Editing an antibody against a squalene cyclase domain protein

The target is a squalene cyclase C-terminal domain-containing protein from Eubacteriales, possibly just one domain of it. Its site is a loop and the helices around it, and the binder is an antibody Fv. The structures and binding effects here, however plausible, are computed predictions rather than measurements.

Target sequence: MFYHVALLQGVLNSATEKLLLDYYISRAEGIYYVYYKCLGKLPETFASKETSHYLAAVEALADYQQAREKLSFVANWLISNKNECGSWDLGTSVKDGVYFPLADSWRRKELRISDCTERISNLLQKIT

Starting antibody: VH: DVKLVESGGGLVKLGGSLKLSCAASGFNFDYYWMSWVRQTPEKRLELVAVIRADGSKTYYPDTVKGRFTISRDNAQNTLYLQMSSLKSEDTALYYCARENIFLGDALDYWGQGTTLTVSS VL: DVVMTQTPLSLPVSLGDQASISCRSSQSLLSEDGNNRLHWYLQKPGQSPKLLIYKASNRASGVPDRFSGSGSGTDFTLKISRVEAEDLGVYFCSQSAQSPRTFGGGTKLEIK

Modelled complex:
Amino acid sequence: MFYHVALLQGVLNSATEKLLLDYYISRAEGIYYVYYKCLGKLPETFASKETSHYLAAVEALADYQQAREKLSFVANWLISNKNECGSWDLGTSVKDGVYFPLADSWRRKELRISDCTERISNLLQKIT
Amino acid sequence: DVKLVESGGGLVKLGGSLKLSCAASGFNFDYYWMSWVRQTPEKRLELVAVIRADGSKTYYPDTVKGRFTISRDNAQNTLYLQMSSLKSEDTALYYCARENIFLGDALDYWGQGTTLTVSS
Amino acid sequence: DVVMTQTPLSLPVSLGDQASISCRSSQSLLSEDGNNRLHWYLQKPGQSPKLLIYKASNRASGVPDRFSGSGSGTDFTLKISRVEAEDLGVYFCSQSAQSPRTFGGGTKLEIK
Repeated sequence: MFYHVALLQGVLNSATEKLLLDYYISRAEGIYYVYYKCLGKLPETFASKETSHYLAAVEALADYQQAREKLSFVANWLISNKNECGSWDLGTSVKDGVYFPLADSWRRKELRISDCTERISNLLQKIT
Repeated sequence: DVKLVESGGGLVKLGGSLKLSCAASGFNFDYYWMSWVRQTPEKRLELVAVIRADGSKTYYPDTVKGRFTISRDNAQNTLYLQMSSLKSEDTALYYCARENIFLGDALDYWGQGTTLTVSS
Repeated sequence: DVVMTQTPLSLPVSLGDQASISCRSSQSLLSEDGNNRLHWYLQKPGQSPKLLIYKASNRASGVPDRFSGSGSGTDFTLKISRVEAEDLGVYFCSQSAQSPRTFGGGTKLEIK
């Protein structure tokens, strides 16, 4: 069976959507092919490859109508990890991530910060 | 409606201490970095302090570092500024302001301000 | 700290005139995400400052379209196409590109 959690957005009634979101946030195995840990537990280190994979899993849930309610703990975490200059940086190892459309080269720190900031800003607009 | 209401201003002697409060309502307080900004008698605006949304880190300009402490209670939707070793230069109108991450961290809402006067 | 310089300090106008206010920064306000982190505030008499323009050129909610912001890097301009009585007050520019946040000295818009 092919698992595309984003394929069900706009199809489910409210009660079924809530159960689906609760299920994927709480399951120990995470989201198959994307992130293999419980989404209810935030990565310990923000600037990490794990965070990039975690955000890919969160992004799969972010278009659901009830995502704002269910993912508020992610929103709080992202907002608090912004730097003083209004940007986010996931670190140099994030280029090896499975599911992120990034710039062609992260040789320049500016391009990495710009890509991370755009990604996280877009996610926050969906879940706040 | 977003509301920010400062209180606790008054007259304090040189070297004294005072604590300001800002009551926030009408928004999810714990989603926002918060700032104190003061307006001097010459009408200049200057940042006094910044605190992260979860309260985990604070930032101060050199003019107040070591003398002022910003803090927040997210359960009570309240922002604080503890001031000590007050100088005449600290006389100002103190505003509580909200930073909006979607607006490039612009200060999108300000309170009415509370006045601190430091007397010799 | 980034120094913000506003000109003029005072700008007398007649109602219906166009007004233009300059803000210059000592360092570029263009951040790594491609945004100019320059904001404009209006403080009307007896009121606290209110956000007018964010990220150089975007109007805040409820701000009339006669207000426009432009510029990049170190040079920024606020324009009012037709000044109205409610536009009178002190305009401040401010930057959020580098810590600490800093403000310009203000420009007072007043009737001739």

Numbering runs sequentially along each chain. The target's loop includes Lys82 through Trp88, with Ile79 and Ser80 in the helix before it and Leu124 and Gln125 in a later helix. Each round edits the baseline, the best design so far.

Problem: In round 1, is heavy-chain Phe102 to Tyr a predicted downgrade from the baseline?

Solution: Yes, a large one. Phe102, in CDR-H3, rests against the target's Leu124 and Gln125, but with Tyr the model cannot place the antibody reliably. The added hydroxyl may be too bulky or polar for this patch.

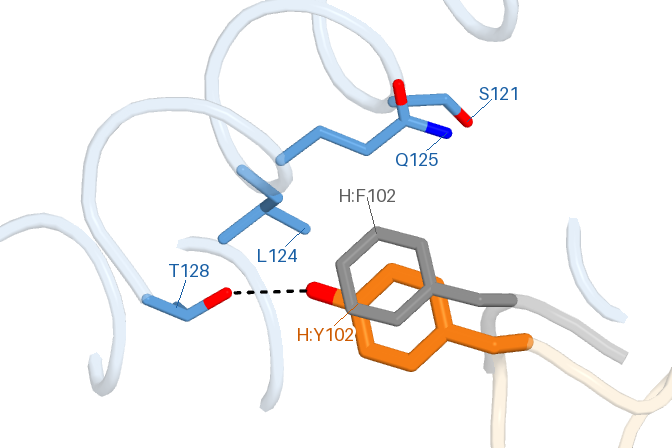
Heavy-chain Phe102 to Tyr near the target's Leu124 and Gln125, with the old side chain gray, the new one orange and target residues blue. The close-ups each come from a single predicted structure, whose polar contacts are dashed; the text follows the consensus of the predictions, so the two can differ.

Problem: Which way does predicted affinity move with heavy-chain Tyr59 to Asn and Phe102 to His, plus light-chain Arg37 to Ile?

Solution: Sharply downward. No dependable pose emerges. Asn shortens the side chain lying against the target's Glu84, His brings polarity to its Leu124, and Ile cannot make Arg37's hydrogen bonds to its Cys85 and Gly86 backbone. Any of these could be responsible.

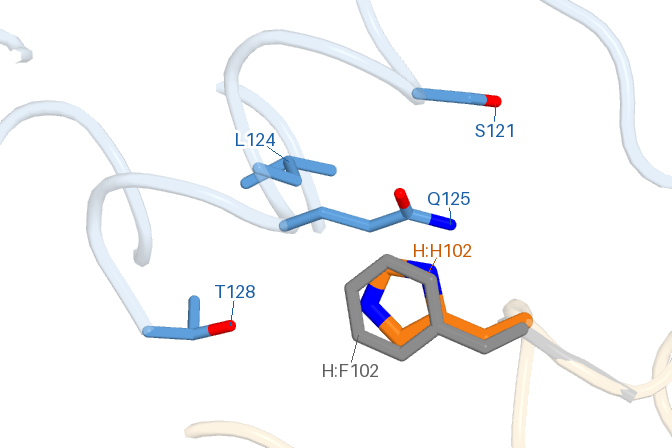
Heavy-chain Phe102 to His, laid onto the baseline pose beside the target's Leu124 and Gln125.

Problem: Are heavy-chain Tyr59 to His and Ile101 to Tyr, with light-chain Glu32 to Trp, favourable for predicted binding?

Solution: No, unfavourable. His59 still meets the target's Glu84, and Tyr101 adds its Trp88 and Leu124 to the existing Ile79 and Lys82 contacts. Trp32 leaves the target's Glu110 and Ile113 for Gly86, Thr117 and Ser121. Meanwhile heavy-chain Tyr31 loses the target's Ala75, Ile79 and Thr128, so the larger rings may gain contacts by unseating others.

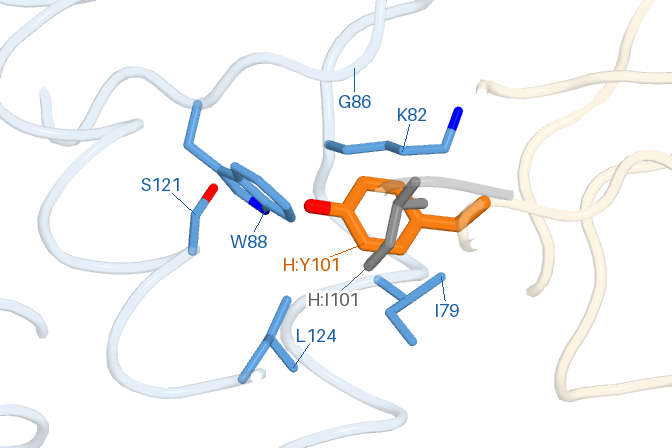
Heavy-chain Ile101 to Tyr among the target's Ile79, Lys82, Trp88 and Leu124.

Problem: Should heavy-chain Arg52 to Lys count as a predicted downgrade?

Solution: No, an upgrade. In CDR-H2, Lys keeps both the positive charge and the hydrogen bond to the target's Ser80 backbone. Heavy-chain Asp105 loses some packing against the target's Lys82 but keeps their salt bridge. The contacts do not explain the gain. Lys52 joins the baseline.

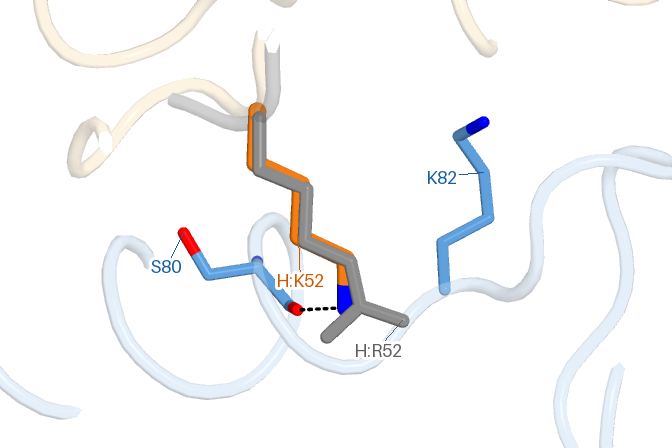
Heavy-chain Arg52 to Lys near the target's Ser80 and Lys82.

Problem: Where does heavy-chain Glu99 to Asp take the modelled affinity?

Solution: Far downward. Glu99 has no stable contact with the target, and the shorter Asp only grazes its Lys82. Contacts cannot account for this drop, though Glu may help shape CDR-H3.

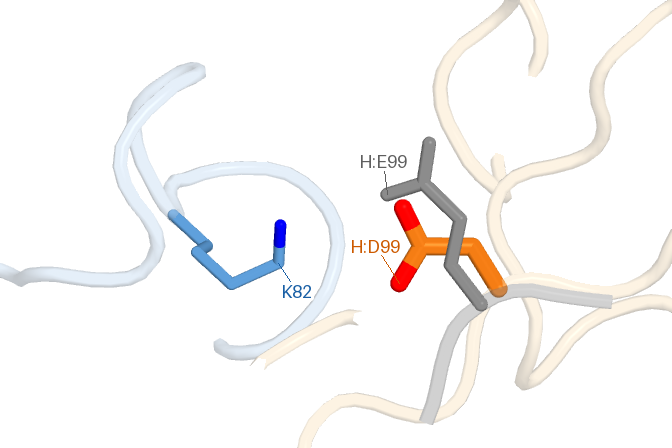
Heavy-chain Glu99 to Asp near the target's Lys82.

Problem: Is heavy-chain Asp105 to Thr expected to help binding?

Solution: No, it is strongly unfavourable. Neutral Thr cannot replace Asp's salt bridge to the target's Lys82, and the pose becomes uncertain. In this baseline, the lysine may be left without a charge partner.

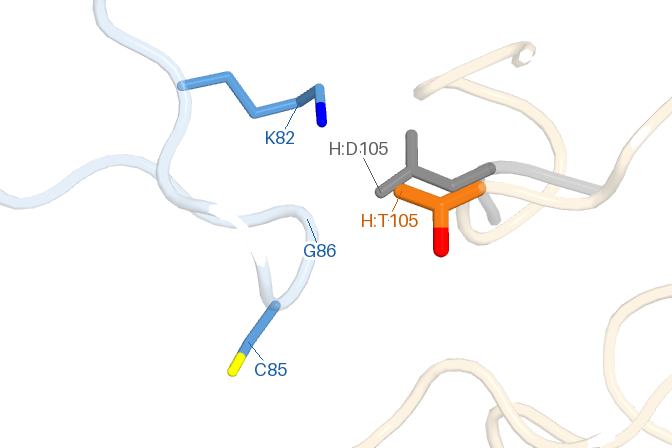
Heavy-chain Asp105 to Thr, laid onto the baseline pose near the target's Lys82, Cys85 and Gly86.

Problem: In round 7, do heavy-chain Asn100 to Asp and light-chain Leu29 to Ala and Arg37 to Lys amount to a predicted downgrade?

Solution: No, an upgrade. Positions 100 and 29 make no lasting target contact before or after. Lys37 keeps the hydrogen bond to the target's Cys85 backbone but releases its Gly86, which now bonds to heavy-chain Asp105. Light-chain Asp33 gains a hydrogen bond to the target's Ser87. The slimmer Lys may let its neighbours reach the loop, although no edit is isolated. All three carry forward.

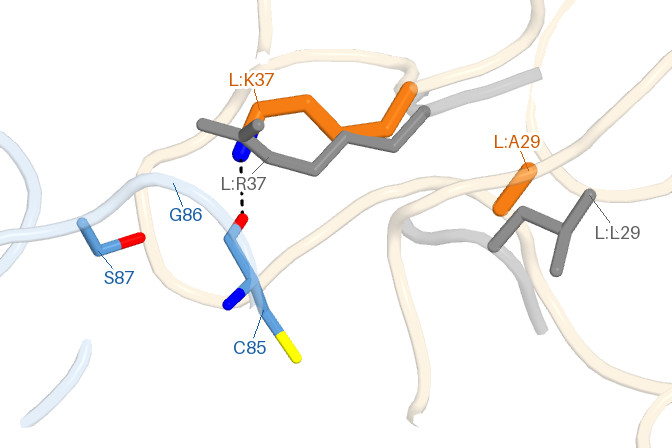
Light-chain Arg37 to Lys and Leu29 to Ala near the target's Cys85, Gly86 and Ser87.

Problem: Which direction does computed affinity go with heavy-chain Asp30 to Asn and Asp105 to Thr, plus light-chain Gln98 to Arg?

Solution: Nowhere much, so the baseline stays. Positions 30 and 98 still only brush the target's Asn76 and Cys85, respectively. Thr105 trades the bonds to the target's Lys82 and Gly86 for contact with Cys85, and a few contacts elsewhere fade. This time heavy-chain Glu99 forms a salt bridge with that lysine, which may explain why Thr is tolerated here.

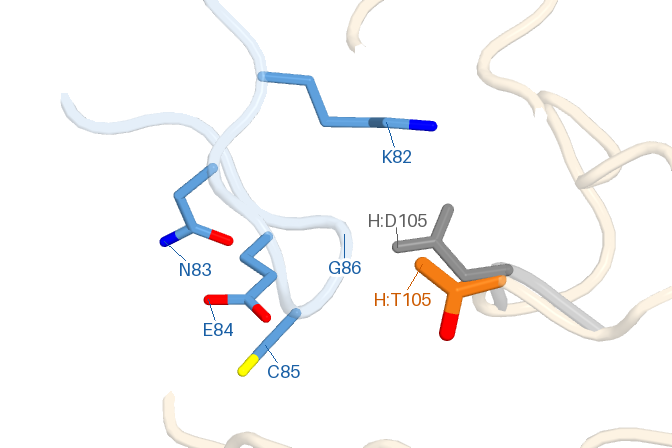
Heavy-chain Asp105 to Thr beside the target's loop from Lys82 to Gly86.

Problem: Do the predictions favour heavy-chain Phe102 to Tyr with light-chain Glu32 to Arg and Asp33 to Glu?

Solution: No, they are strongly against it. The model settles on no clear arrangement. Tyr102 already fares badly alone. Arg32 puts a positive charge where Glu32 now pairs with the target's Lys109, and Glu33 lengthens a side chain fitted against its Ser87 and Thr117.

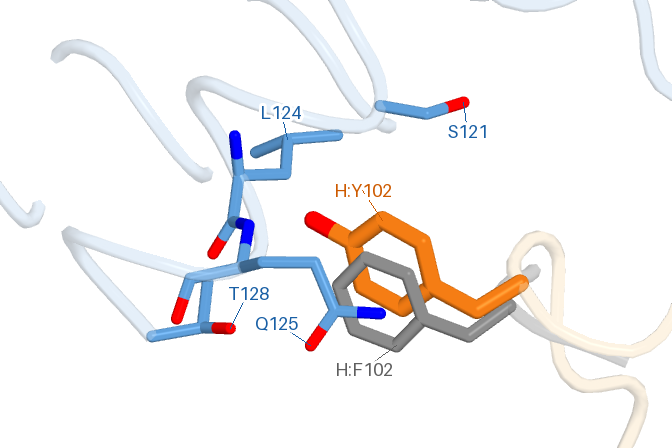
Heavy-chain Phe102 to Tyr, laid onto the baseline pose near the target's Leu124 and Gln125.

Problem: Is light-chain Asp33 to Thr a step down in predicted binding?

Solution: Yes, a steep one. Asp33, in CDR-L1, hydrogen-bonds to the target's Ser87, touches its Thr117 and bonds through its own backbone to the target's Ser114. With Thr there is no trustworthy pose, suggesting that a branched, neutral side chain cannot stand in for the carboxylate.

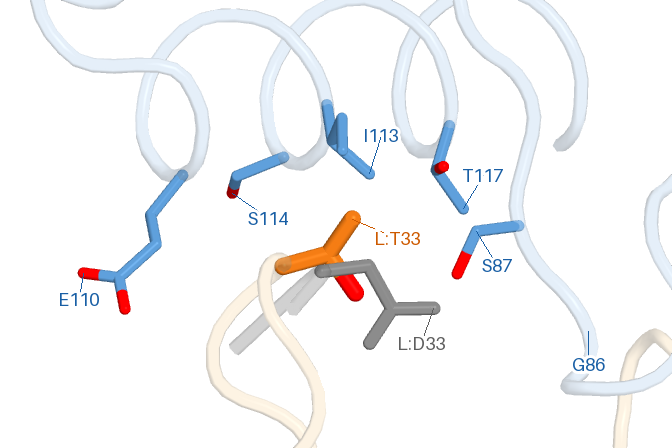
Light-chain Asp33 to Thr, laid onto the baseline pose near the target's Ser87, Ser114 and Thr117.

Problem: How does predicted affinity respond to heavy-chain Tyr31 to Phe and Trp33 to Lys, with light-chain Asp33 to Met?

Solution: It falls a long way. The antibody's placement is unresolved. Phe drops the hydroxyl from a ring lying along the target's Ala75, Asn76, Ile79 and Thr128. Lys removes a broad ring that bonds to the target's Ile79 backbone and covers Lys82 through Glu84. Met gives up the carboxylate facing the target's Ser87. These effects cannot be separated.

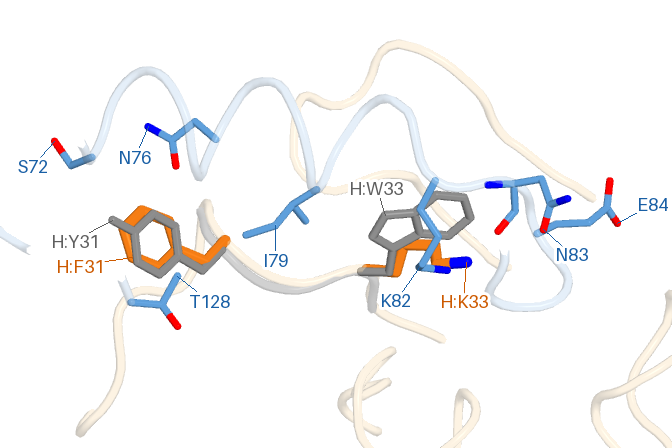
Heavy-chain Tyr31 to Phe and Trp33 to Lys, laid onto the baseline pose near the target's Asn76, Ile79, Lys82 and Glu84.

Problem: Is heavy-chain Thr58 to Ala, with light-chain Ser96 to Leu and Gln98 to Arg, a favourable change in the predictions?

Solution: Yes, favourable. In CDR-L3, Ser96 hardly reaches the target's Cys85, whereas Leu sits against it, a sensible nonpolar pairing. Position 98 still just skims that cysteine, and position 58 remains without steady contact. Heavy-chain Asp105 regains its packing against the target's Lys82. Leu96 is a plausible contributor but is never tried alone. All three enter the baseline.

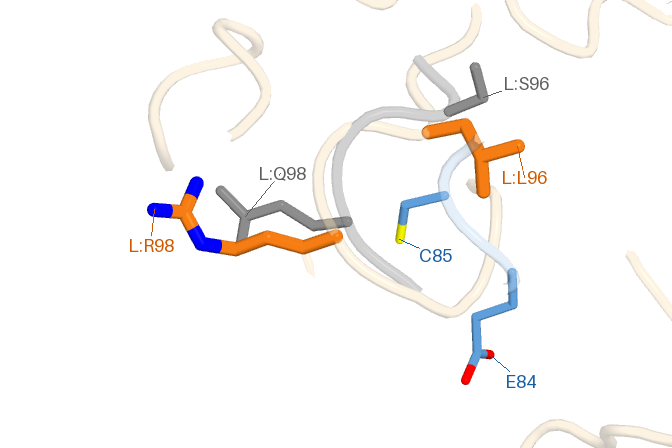
Light-chain Ser96 to Leu and Gln98 to Arg near the target's Glu84 and Cys85.

Problem: Are heavy-chain Tyr59 to Lys and Asp105 to Val, plus light-chain Ser31 to Thr, a predicted downgrade?

Solution: Yes, a downgrade. Lys59 adds a salt bridge to the target's Glu84, and position 31 stays peripheral. Val105 touches the target's Cys85 but forfeits the bonds to its Lys82 and Gly86, and heavy-chain Asp54 loosens its hold on the target's Ser80. Heavy-chain Glu99 again takes over the lysine, yet the new salt bridges apparently do not cover the losses.

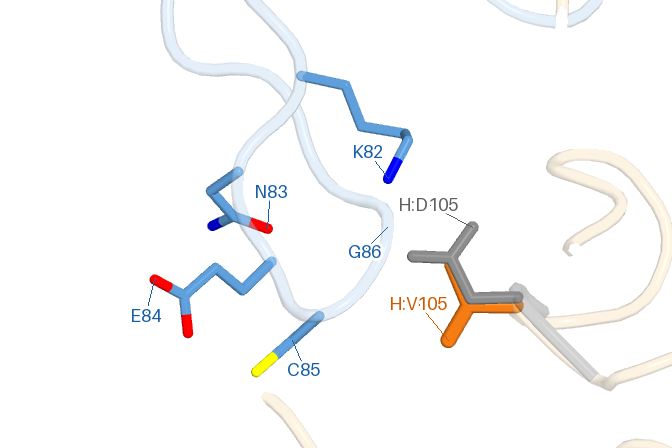
Heavy-chain Asp105 to Val beside the target's loop from Lys82 to Gly86.

Problem: Which way does expected affinity shift with heavy-chain Tyr31 to Leu and Ala53 to Tyr, plus light-chain Asp33 to Gln?

Solution: Steeply downward. No convincing complex is predicted. Leu removes the ring lying along the target's Ala75, Asn76 and Ile79, Tyr53 may crowd its Ile79 and Ser80, and Gln puts a longer, neutral side chain by its Ser87. Their shares of the loss are unknown.

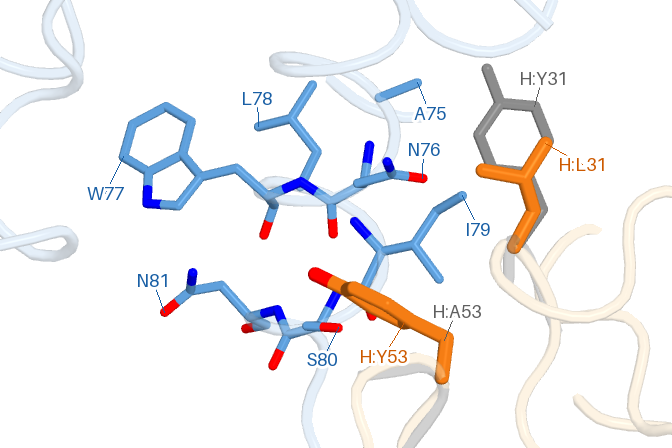
Heavy-chain Tyr31 to Leu and Ala53 to Tyr, laid onto the baseline pose along the target's Ala75 to Asn81.

The best design comes from round 12, with a confidently modelled interface and far better predicted binding than the start. It carries heavy-chain Lys52, Ala58 and Asp100, and light-chain Ala29, Lys37, Leu96 and Arg98.

Final antibody: VH: DVKLVESGGGLVKLGGSLKLSCAASGFNFDYYWMSWVRQTPEKRLELVAVIKADGSKAYYPDTVKGRFTISRDNAQNTLYLQMSSLKSEDTALYYCAREDIFLGDALDYWGQGTTLTVSS VL: DVVMTQTPLSLPVSLGDQASISCRSSQSALSEDGNNKLHWYLQKPGQSPKLLIYKASNRASGVPDRFSGSGSGTDFTLKISRVEAEDLGVYFCSQLARSPRTFGGGTKLEIK

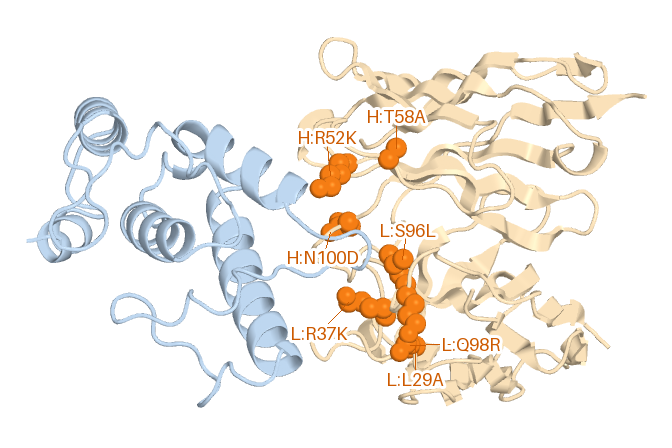
The final complex, with the target pale blue, the antibody pale orange and side chains that differ from the start as orange spheres.

So what does this target want? At its loop, the predictions favour an acidic partner for Lys82, supplied by heavy-chain Asp105, with Glu99 as an occasional substitute. They favour light-chain Asp33 at the target's Ser87 and, on evidence from grouped edits, light-chain Lys37 and nonpolar Leu96 at its Cys85. Heavy-chain Tyr59 and light-chain Ser99 attend to the target's Glu84.

Along the helices, the predictions favour heavy-chain Phe102 against the target's Leu124 and Gln125, and heavy-chain Lys52, alongside Asp54, bonding to its Ser80. The best design also keeps aromatic heavy-chain Tyr31 and Trp33 around the target's Ile79, and acidic light-chain Glu32 at its Lys109.

The clearest things to avoid are adding a hydroxyl to heavy-chain Phe102, shortening heavy-chain Glu99 and replacing light-chain Asp33. Removing the charge of heavy-chain Asp105 is risky, and extra contacts alone do not guarantee better predicted binding.